# Substitutions in a nanobody against a DUF3224 protein

The target is a DUF3224 domain-containing protein from fungi of the order Eurotiales.

Target sequence: MALDGLNASVTSSYQMIYLPAGPDFEKDGSAVFVFTDLVESEDFEGRKGSFMTQGTGKFDATTYRVEGTFEIVPRSGKGDLGELFKEGGNGSFSSDGSNPSQVNYRFVLP

Its site is mostly strand surface, rich in aromatic and hydrophobic residues such as Y14, M16, Y18, F33, F59, Y64 and F93, with loops contributing K27, D28, P100 and S101.

Starting nanobody: QVQLQESGGGLVQAGGSLRLSCAASGSPDSNGPMGWYRQAPGKQREFVAISNGGDTYYAGSVKGRFTISRDNAKNTVYLQMNSLEPEDTAVYYCNVFQPPLGYWGQGTQVTVSA

Predicted structure:
């Protein structure tokens, strides 16, 4: 099952690698990154609580688009959201085409 | 959420200097990436400089002339632009990237006259 949208706050821990990689390359502003996120919500499609994700993403400095994929960490959360995702899952995110400060999430339950 | 306020743009003659500032407010990551991009008329927005975790990165076209610096206590990034050329004319945008979200200022115009 896939769930679109996200009405939540996200606390991120991430590490960036600017591209082209390596110390001798002139960088173009694009990056790849790894992350862990704590997702918390009072109303995530009618549910509240939290869960955690871990994943990877990339930022394209030509289009300003971001995209990535993640796993939902089993048993990482609280409340109805923690219960919803207690067995994990996975998902993805990508930039809204018209607003680079906004991303769309998709979730897939096991 | 992060809000960005840019300042320091203007009109300058070739060979001159300008210093841009970008103050981040809200809940910025004090040690996360902050940087500058620019867009000239009729061109795509392009990378200028990034400060992340004490490291700095520059586009080849500005290296040696532009310097990015940062005041983490004020959540402010600066772009010192020296030896300006007419080709540096553009709207300069501040960027803060806190994956997966990118935050952008509204831009500040830099115009370099011959």
């Amino acid at each position: 099952m896939a769930l679109d949208g996200l009405n939540a706050s996200v606390t991120s821990s991430y590490q960036m690698i600017y591209l082209p990689a390596g110390p001798d390359f002139e960088k173009d502003g694009s990056a790849v990154f790894v992350f862990t996120d704590l997702v918390e919500s009072e109303d995530f499609e009618g549910r509240k609580g939290s869960f955690m994700t871990q994943g990877t993403g990339k930022f394209d400095a030509t289009t300003y688009r971001v995209e990535g994929t993640f796993e939902i960490v089993p048993r990482s959360g609280k409340g109805d959201l923690g219960e919803l995702f207690k067995e994990g899952g996975n998902g993805s995110f990508s930039s809204d085409g018209s607003n680079p400060s906004q991303v769309n999430y998709r979730f897939v339950l096991p | 959420q992060v809000q960005l306020q840019e300042s320091g743009g203007g009109l300058v003659q070739a060979g001159g200097s300008l210093r841009l500032s970008c103050a981040a407010s809200g809940s910025p990551d004090s040690n996360g990436p902050m940087g500058w991009y620019r867009q000239a008329p009729g061109k795509q927005r392009e990378f200028v400089a990034i400060s992340n975790g004490g490291d700095t990165y520059y586009a080849g076209s500005v290296k040696g002339r532009f310097t990015i610096s940062r005041d983490n206590a004020k959540n402010t990034v600066y772009l010192q632009m020296n030896s300006l050329e007419p080709e540096d004319t553009a709207v300069y945008y501040c960027n803060v990237f806190q994956p997966p979200l990118g935050y952008w200022g509204q831009g500040t115009q830099v115009t370099v006259s011959a």

Both chains are numbered sequentially, without an antibody numbering scheme. All structures and outcomes are computed, not measured. Each trial makes substitutions in the reference, the best nanobody so far, and is compared with it.

## Trial 1

Q: Binder Y57 (CDR2) packs against target Y18 and K27, and binder L101 (CDR3) against target V103. Is Y57->N + L101->P predicted to bind more strongly, more weakly or the same?

A: Much more weakly. No reliable pose emerges, so new contacts cannot be read. Losing an aromatic ring or constraining the CDR3 backbone could each be responsible.

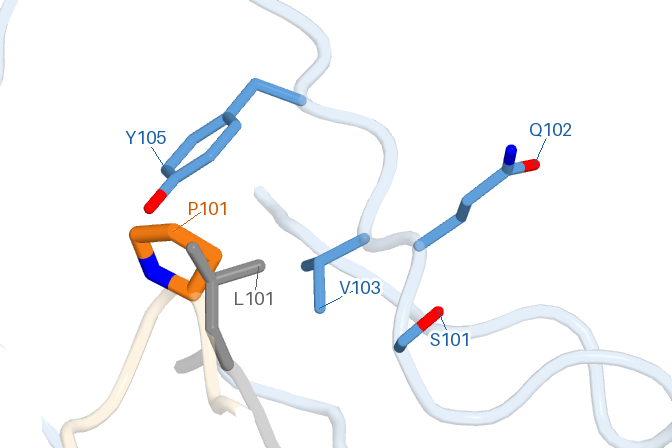
L101->P near target S101 and V103, with the old side chain gray, the new one orange and target residues blue. Only one of the repeated predictions is pictured each time, with dashes for its possible hydrogen bonds; the discussion ignores those that don't recur across predictions.

## Trial 2

Q: Binder P99 (CDR3) lies against target Y14, M16 and F33, and binder Y57 against target Y18 and K27. Does Y57->Q + P99->Y raise, lower or preserve predicted binding?

A: It lowers it. The placement is again too uncertain to interpret, though tyrosine may be too bulky for the proline's spot.

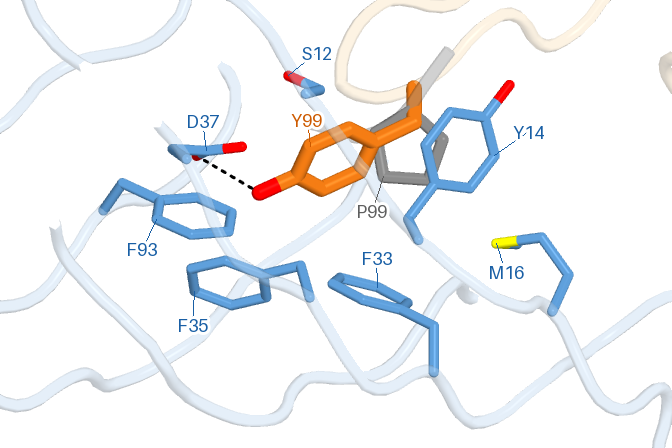
P99->Y near target Y14, M16 and F33.

## Trial 3

Q: Binder P33 (CDR1) rests on target Y14, and the backbone of binder G102 (CDR3) hydrogen-bonds to target S101. Is the modelled effect of P33->G + G102->V enhancing, neutral or detrimental?

A: Strongly enhancing; this becomes the reference. V102 packs against target F59 and P100, plausibly covering hydrophobic surface that glycine left bare. G33 only grazes target M16 and Y18, but the neighboring G32 backbone now bonds to target Y14, perhaps because the loop is freer. Either substitution could carry the gain.

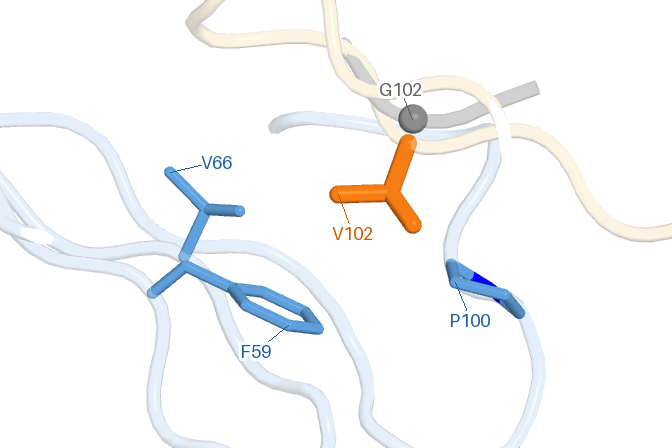
G102->V beside target F59, V66 and P100.

## Trial 4

Q: In CDR2, I50 packs against target Y18, Y57 against target Y18 and K27, and Y58 brushes target K27. Is I50->Y + Y57->L + Y58->N a predicted improvement?

A: No, a large regression. Y50 and L57 still meet target Y18, while N58 has no stable partner. Binder N52 loses target Y18, and binder D29 its bond to target Y14. Repacking around Y18 may displace the neighboring loops.

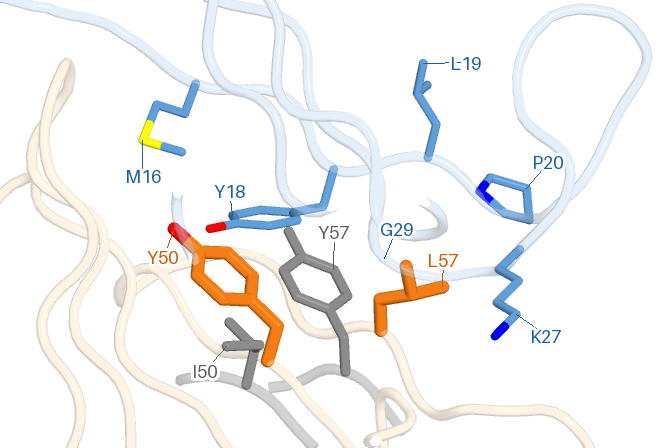
I50->Y and Y57->L near target Y18 and K27.

## Trial 5

Q: Binder G33 grazes target M16 and Y18, and binder V102 packs against target F59 and P100. Does predicted binding rise after G33->L + V102->F?

A: No, it falls sharply. L33 reaches target Y18 and F59, and F102 target F59 and Y64, but the nanobody shifts. Hydrogen bonds from binder G32, Y37 and R45 disappear, suggesting that the added bulk does not fit the previous pose.

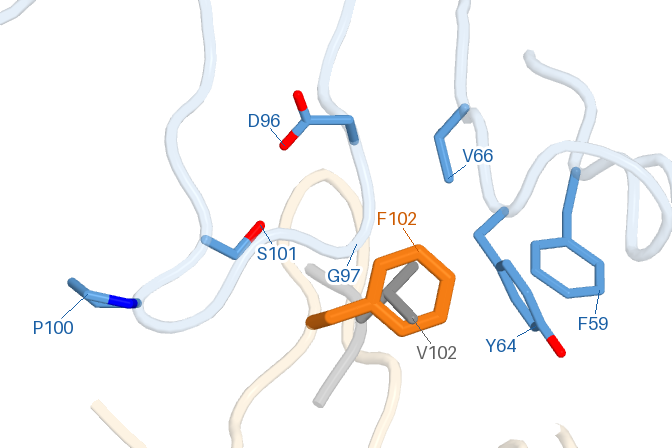
V102->F near target F59 and Y64.

## Trial 6

Q: Binder G33 lightly touches target M16 and Y18, as binder Q98 (CDR3) does target Y14. Would G33->I + Q98->V make the binder better?

A: Probably not; the prediction is far worse. I33 packs against target Y14 and M16, and V98 makes no lasting contact. Binder Y37 loses its bond to the target G29 backbone, and binder N52 leaves target Y18. A bulky residue at 33 may prop the surfaces apart.

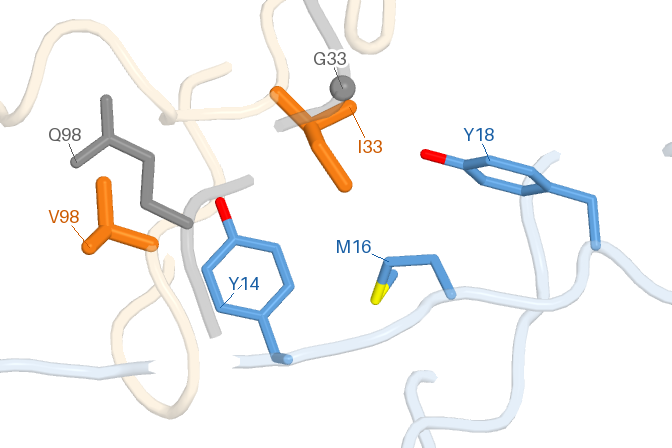
G33->I and Q98->V near target Y14, M16 and Y18.

## Trial 7

Q: Binder P100 (CDR3) sits on target F93 and V103, and binder Y57 on target Y18 and K27. Is Y57->V + P100->N predicted to be stronger, weaker or unchanged?

A: Much weaker. N100 keeps the proline's partners and adds hydrogen bonds to target S95 and Y105, but V57 hardly reaches target Y18, and the bond from binder D29 to target Y14 goes. The new bonds may not repay burying a polar group and losing proline's rigidity.

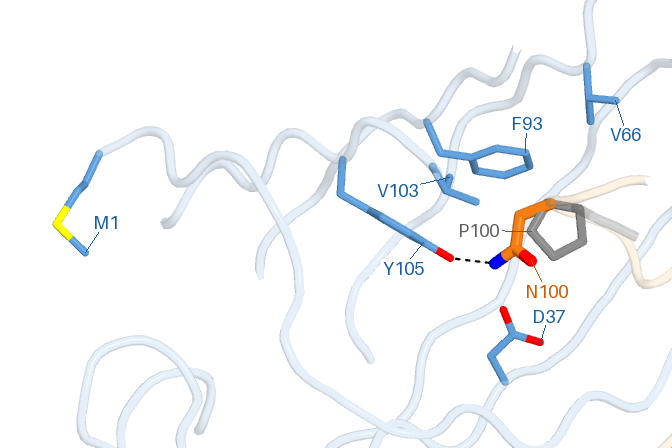
P100->N near target F93, V103 and Y105.

## Trial 8

Q: In CDR1, the G32 backbone bonds to target Y14, and G33 grazes target M16 and Y18. Does G32->L + G33->R raise, lower or preserve computed binding?

A: It lowers it greatly. R33 hydrogen-bonds to target Y18 and the target G29 backbone, but L32 and binder D29 no longer bond to target Y14. Large side chains probably pull CDR1 out of position.

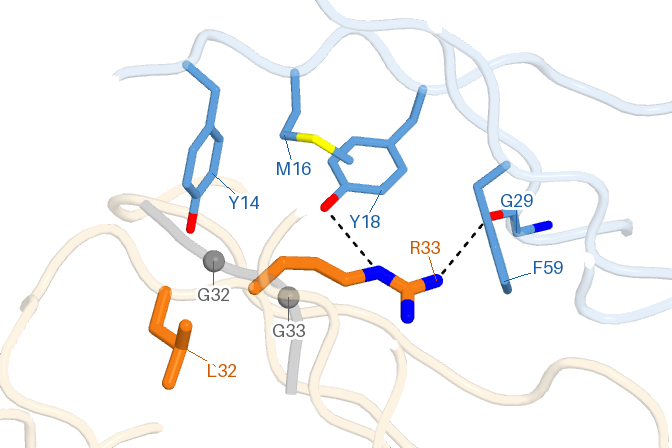
G32->L and G33->R near target Y14, Y18 and G29.

## Trial 9

Q: Binder F97 (CDR3) packs against target M16, F33, F59 and V66, binder V102 against target F59 and P100, and binder Y57 against target Y18 and K27. Is Y57->T + F97->L + V102->F enhancing, neutral or detrimental to predicted affinity?

A: About neutral, so the reference stays. L97 contacts target M16, Y18 and F59, F102 contacts target F59 and Y64, and T57 skims target Y18. The larger residue at 102 may offset the smaller one at 97. Since F102 is tolerated here, suspicion in trial 5 leans toward L33.

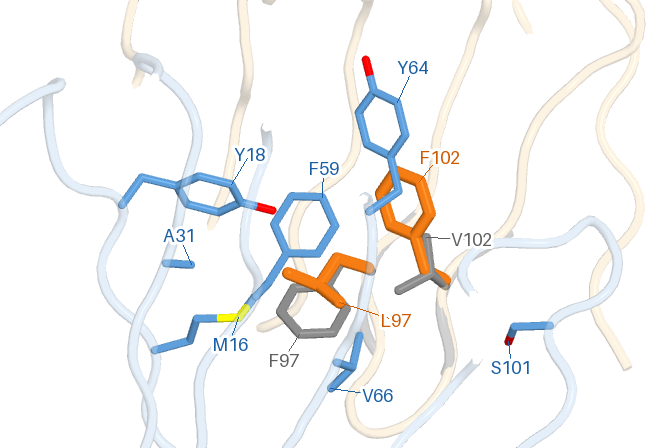
F97->L and V102->F near target M16, F59 and Y64.

## Trial 10

Q: Binder G32 bonds through its backbone to target Y14, and binder A59 (CDR2) brushes target K27. Does G32->S + A59->L improve modelled binding?

A: No; it is neither better nor worse, and the reference stands. S32 keeps the backbone bond, while L59 finds no steady partner. A small side chain appears to fit at 32.

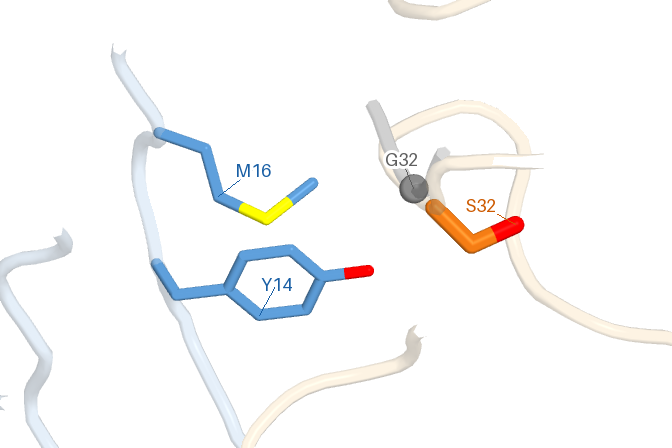
G32->S beside target Y14 and M16.

## Trial 11

Q: Binder Y58 brushes target K27, binder P99 packs against target Y14, M16 and F33, and binder L101 against target V103. Does predicted binding rise after Y58->W + P99->L + L101->R?

A: No, it stays roughly flat, and nothing is carried forward. W58 makes a backbone bond with target K27, and R101 a salt bridge with target D4, while L99 keeps target Y14 and F33 but loses M16. Exposed polar contacts compete with water and may add little, or gains and losses may cancel.

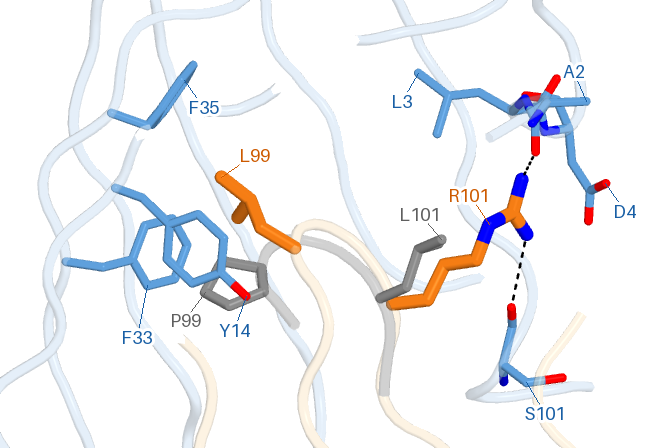
P99->L and L101->R near target D4, Y14 and F33.

## Trial 12

Q: Binder N31 (CDR1) lightly touches target Y14 and M16, and binder F97 packs against target M16, F33, F59 and V66. Would N31->H + F97->Y make the binder better?

A: Probably not; it is predicted to be far worse. Y97 keeps the same partners and H31 still grazes target Y14, so the contacts do not explain the drop. Burying a hydroxyl among hydrophobic residues is one possible cost.

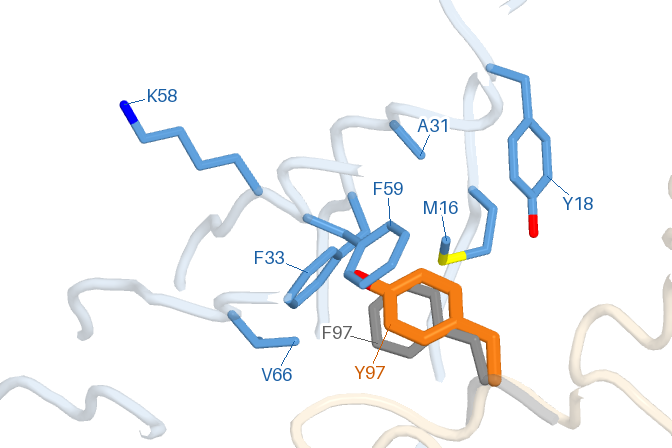
F97->Y among target M16, F33, F59 and V66.

## Trial 13

Q: The binder G32 backbone bonds to target Y14, and binder V102 packs against target F59 and P100. Is G32->A + V102->I a stronger, weaker or unchanged binder in the prediction?

A: Stronger, and it becomes the reference. A32 retains the bond, while I102 packs against target F59 and V66 and bonds through its backbone to target S101. Alanine may steady CDR1, or isoleucine may seat CDR3 better.

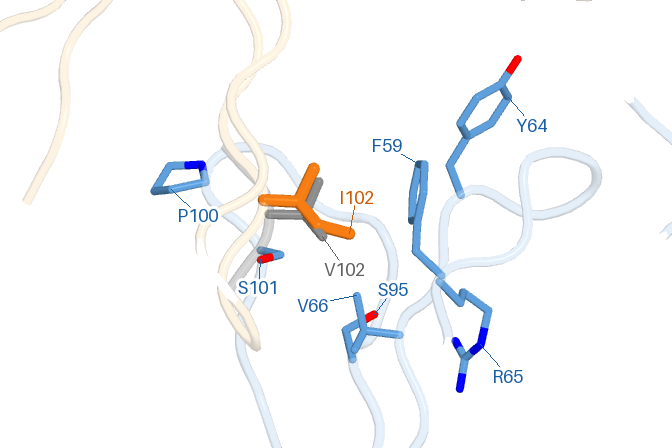
V102->I near target F59, V66 and S101.

## Trial 14

Q: Binder Y57 now packs against target Y18, and binder P99 against target Y14, M16 and F33. Does Y57->D + P99->T raise, lower or preserve expected binding?

A: It lowers it sharply. D57 trades target Y18 for K27, T99 loses target M16, and binder I102 loses its backbone pairing with target S101. These polar replacements probably suit the aromatic surface poorly.

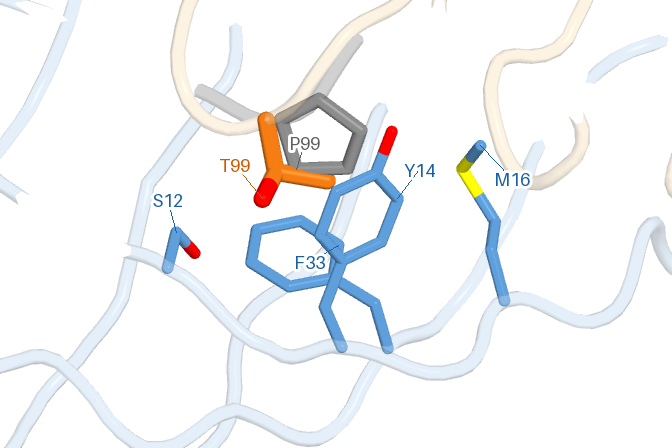
P99->T near target Y14, M16 and F33.

## Trial 15

Q: Binder A32 bonds through its backbone to target Y14, while binder N52 (CDR2) bonds to the target M16 backbone and packs against target Y18. Is A32->I + N52->D predicted to be enhancing, neutral or detrimental?

A: Strongly detrimental. I32 only skims target Y14, which binder D29 and N31 also release, echoing L32 in trial 8. D52 bonds to target Y18 instead of M16, perhaps because aspartate cannot donate a hydrogen bond to a backbone carbonyl.

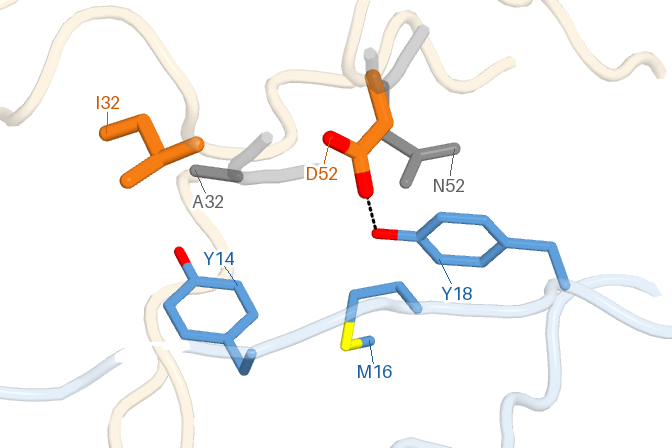
A32->I and N52->D near target Y14, M16 and Y18.

## Trial 16

Q: Binder Y57 rests on target Y18, and binder P99 on target Y14, M16 and F33. Is Y57->F + P99->F an improvement in computed binding?

A: No, a regression. F57 packs against target Y18 and K27, and F99 spreads over target S12, Y14, F33, F35 and F93 but leaves M16. Broader contact does not help here; the ring at 99 may distort the loop, or the Y57 hydroxyl may be missed.

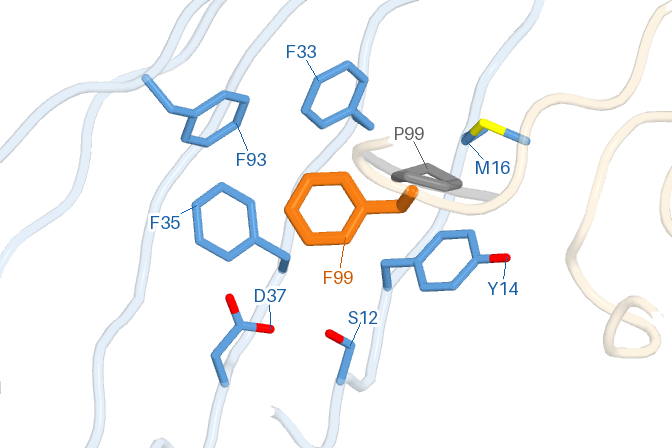
P99->F near target Y14, F33, F35 and F93.

## Trial 17

Q: Binder D55 (CDR2) has no stable contact, binder L101 grazes target S101 and V103, and binder I102 packs against target F59 and V66 and bonds to target S101. Does predicted binding rise after D55->T + L101->V + I102->V?

A: Yes, it rises, giving a new reference. V101 packs against target S101, V102 keeps only target F59, and T55 stays out of contact. The contacts do not clearly explain the gain. Removing a negative charge near an acidic target, or a more compact CDR3, might contribute.

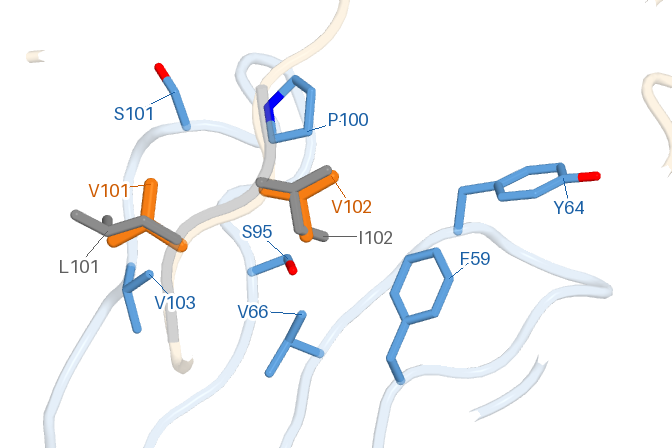
L101->V and I102->V near target F59, S101 and V103.

## The resulting design

The best design overall comes from trial 17 and carries G32->A + P33->G + D55->T + L101->V + G102->V. It is predicted to bind far better than the start, with a confidently modelled interface.

Final nanobody: QVQLQESGGGLVQAGGSLRLSCAASGSPDSNAGMGWYRQAPGKQREFVAISNGGTTYYAGSVKGRFTISRDNAKNTVYLQMNSLEPEDTAVYYCNVFQPPVVYWGQGTQVTVSA

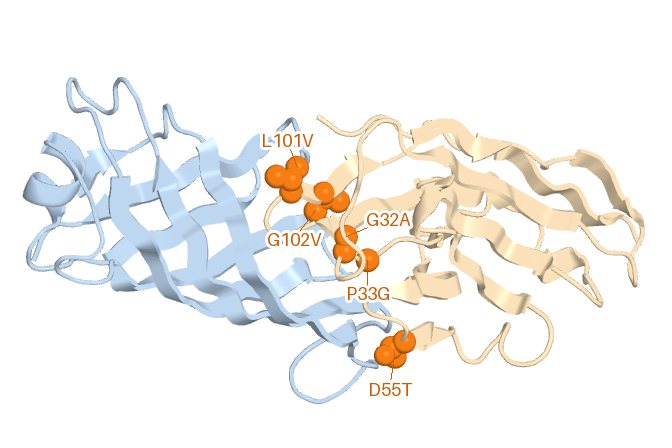
The final complex, with the target pale blue, the binder pale orange and side chains that differ from the start as orange spheres.

## What this target wants

Substitutions always came in groups, so preferences at single positions are inferences.

The predictions favor a compact, hydrophobic CDR3. Binder F97 covers target M16, F33, F59 and V66, the prolines at 99 and 100 cover the surface from target Y14 to F93 and V103, and valine or isoleucine at 102 meets target F59. Leucine at 97 or 99 is tolerated in some combinations, and valine suits 101.

In CDR1 they favor glycine at 33 and a small residue at 32, preserving the hydrogen bonds from binder D29 and the 32 backbone to target Y14. In CDR2 they favor I50, N52 and Y57 around target Y18, with N52 bonding to the target M16 backbone. Framework Y37, R45, F47 and W104 support the interface at target G29 and Y64.

The predictions argue against bulk at binder 32 or 33, aromatic rings at 99, polar groups at 97, 99 or 100, and new contacts gained at the cost of CDR1's hold on target Y14.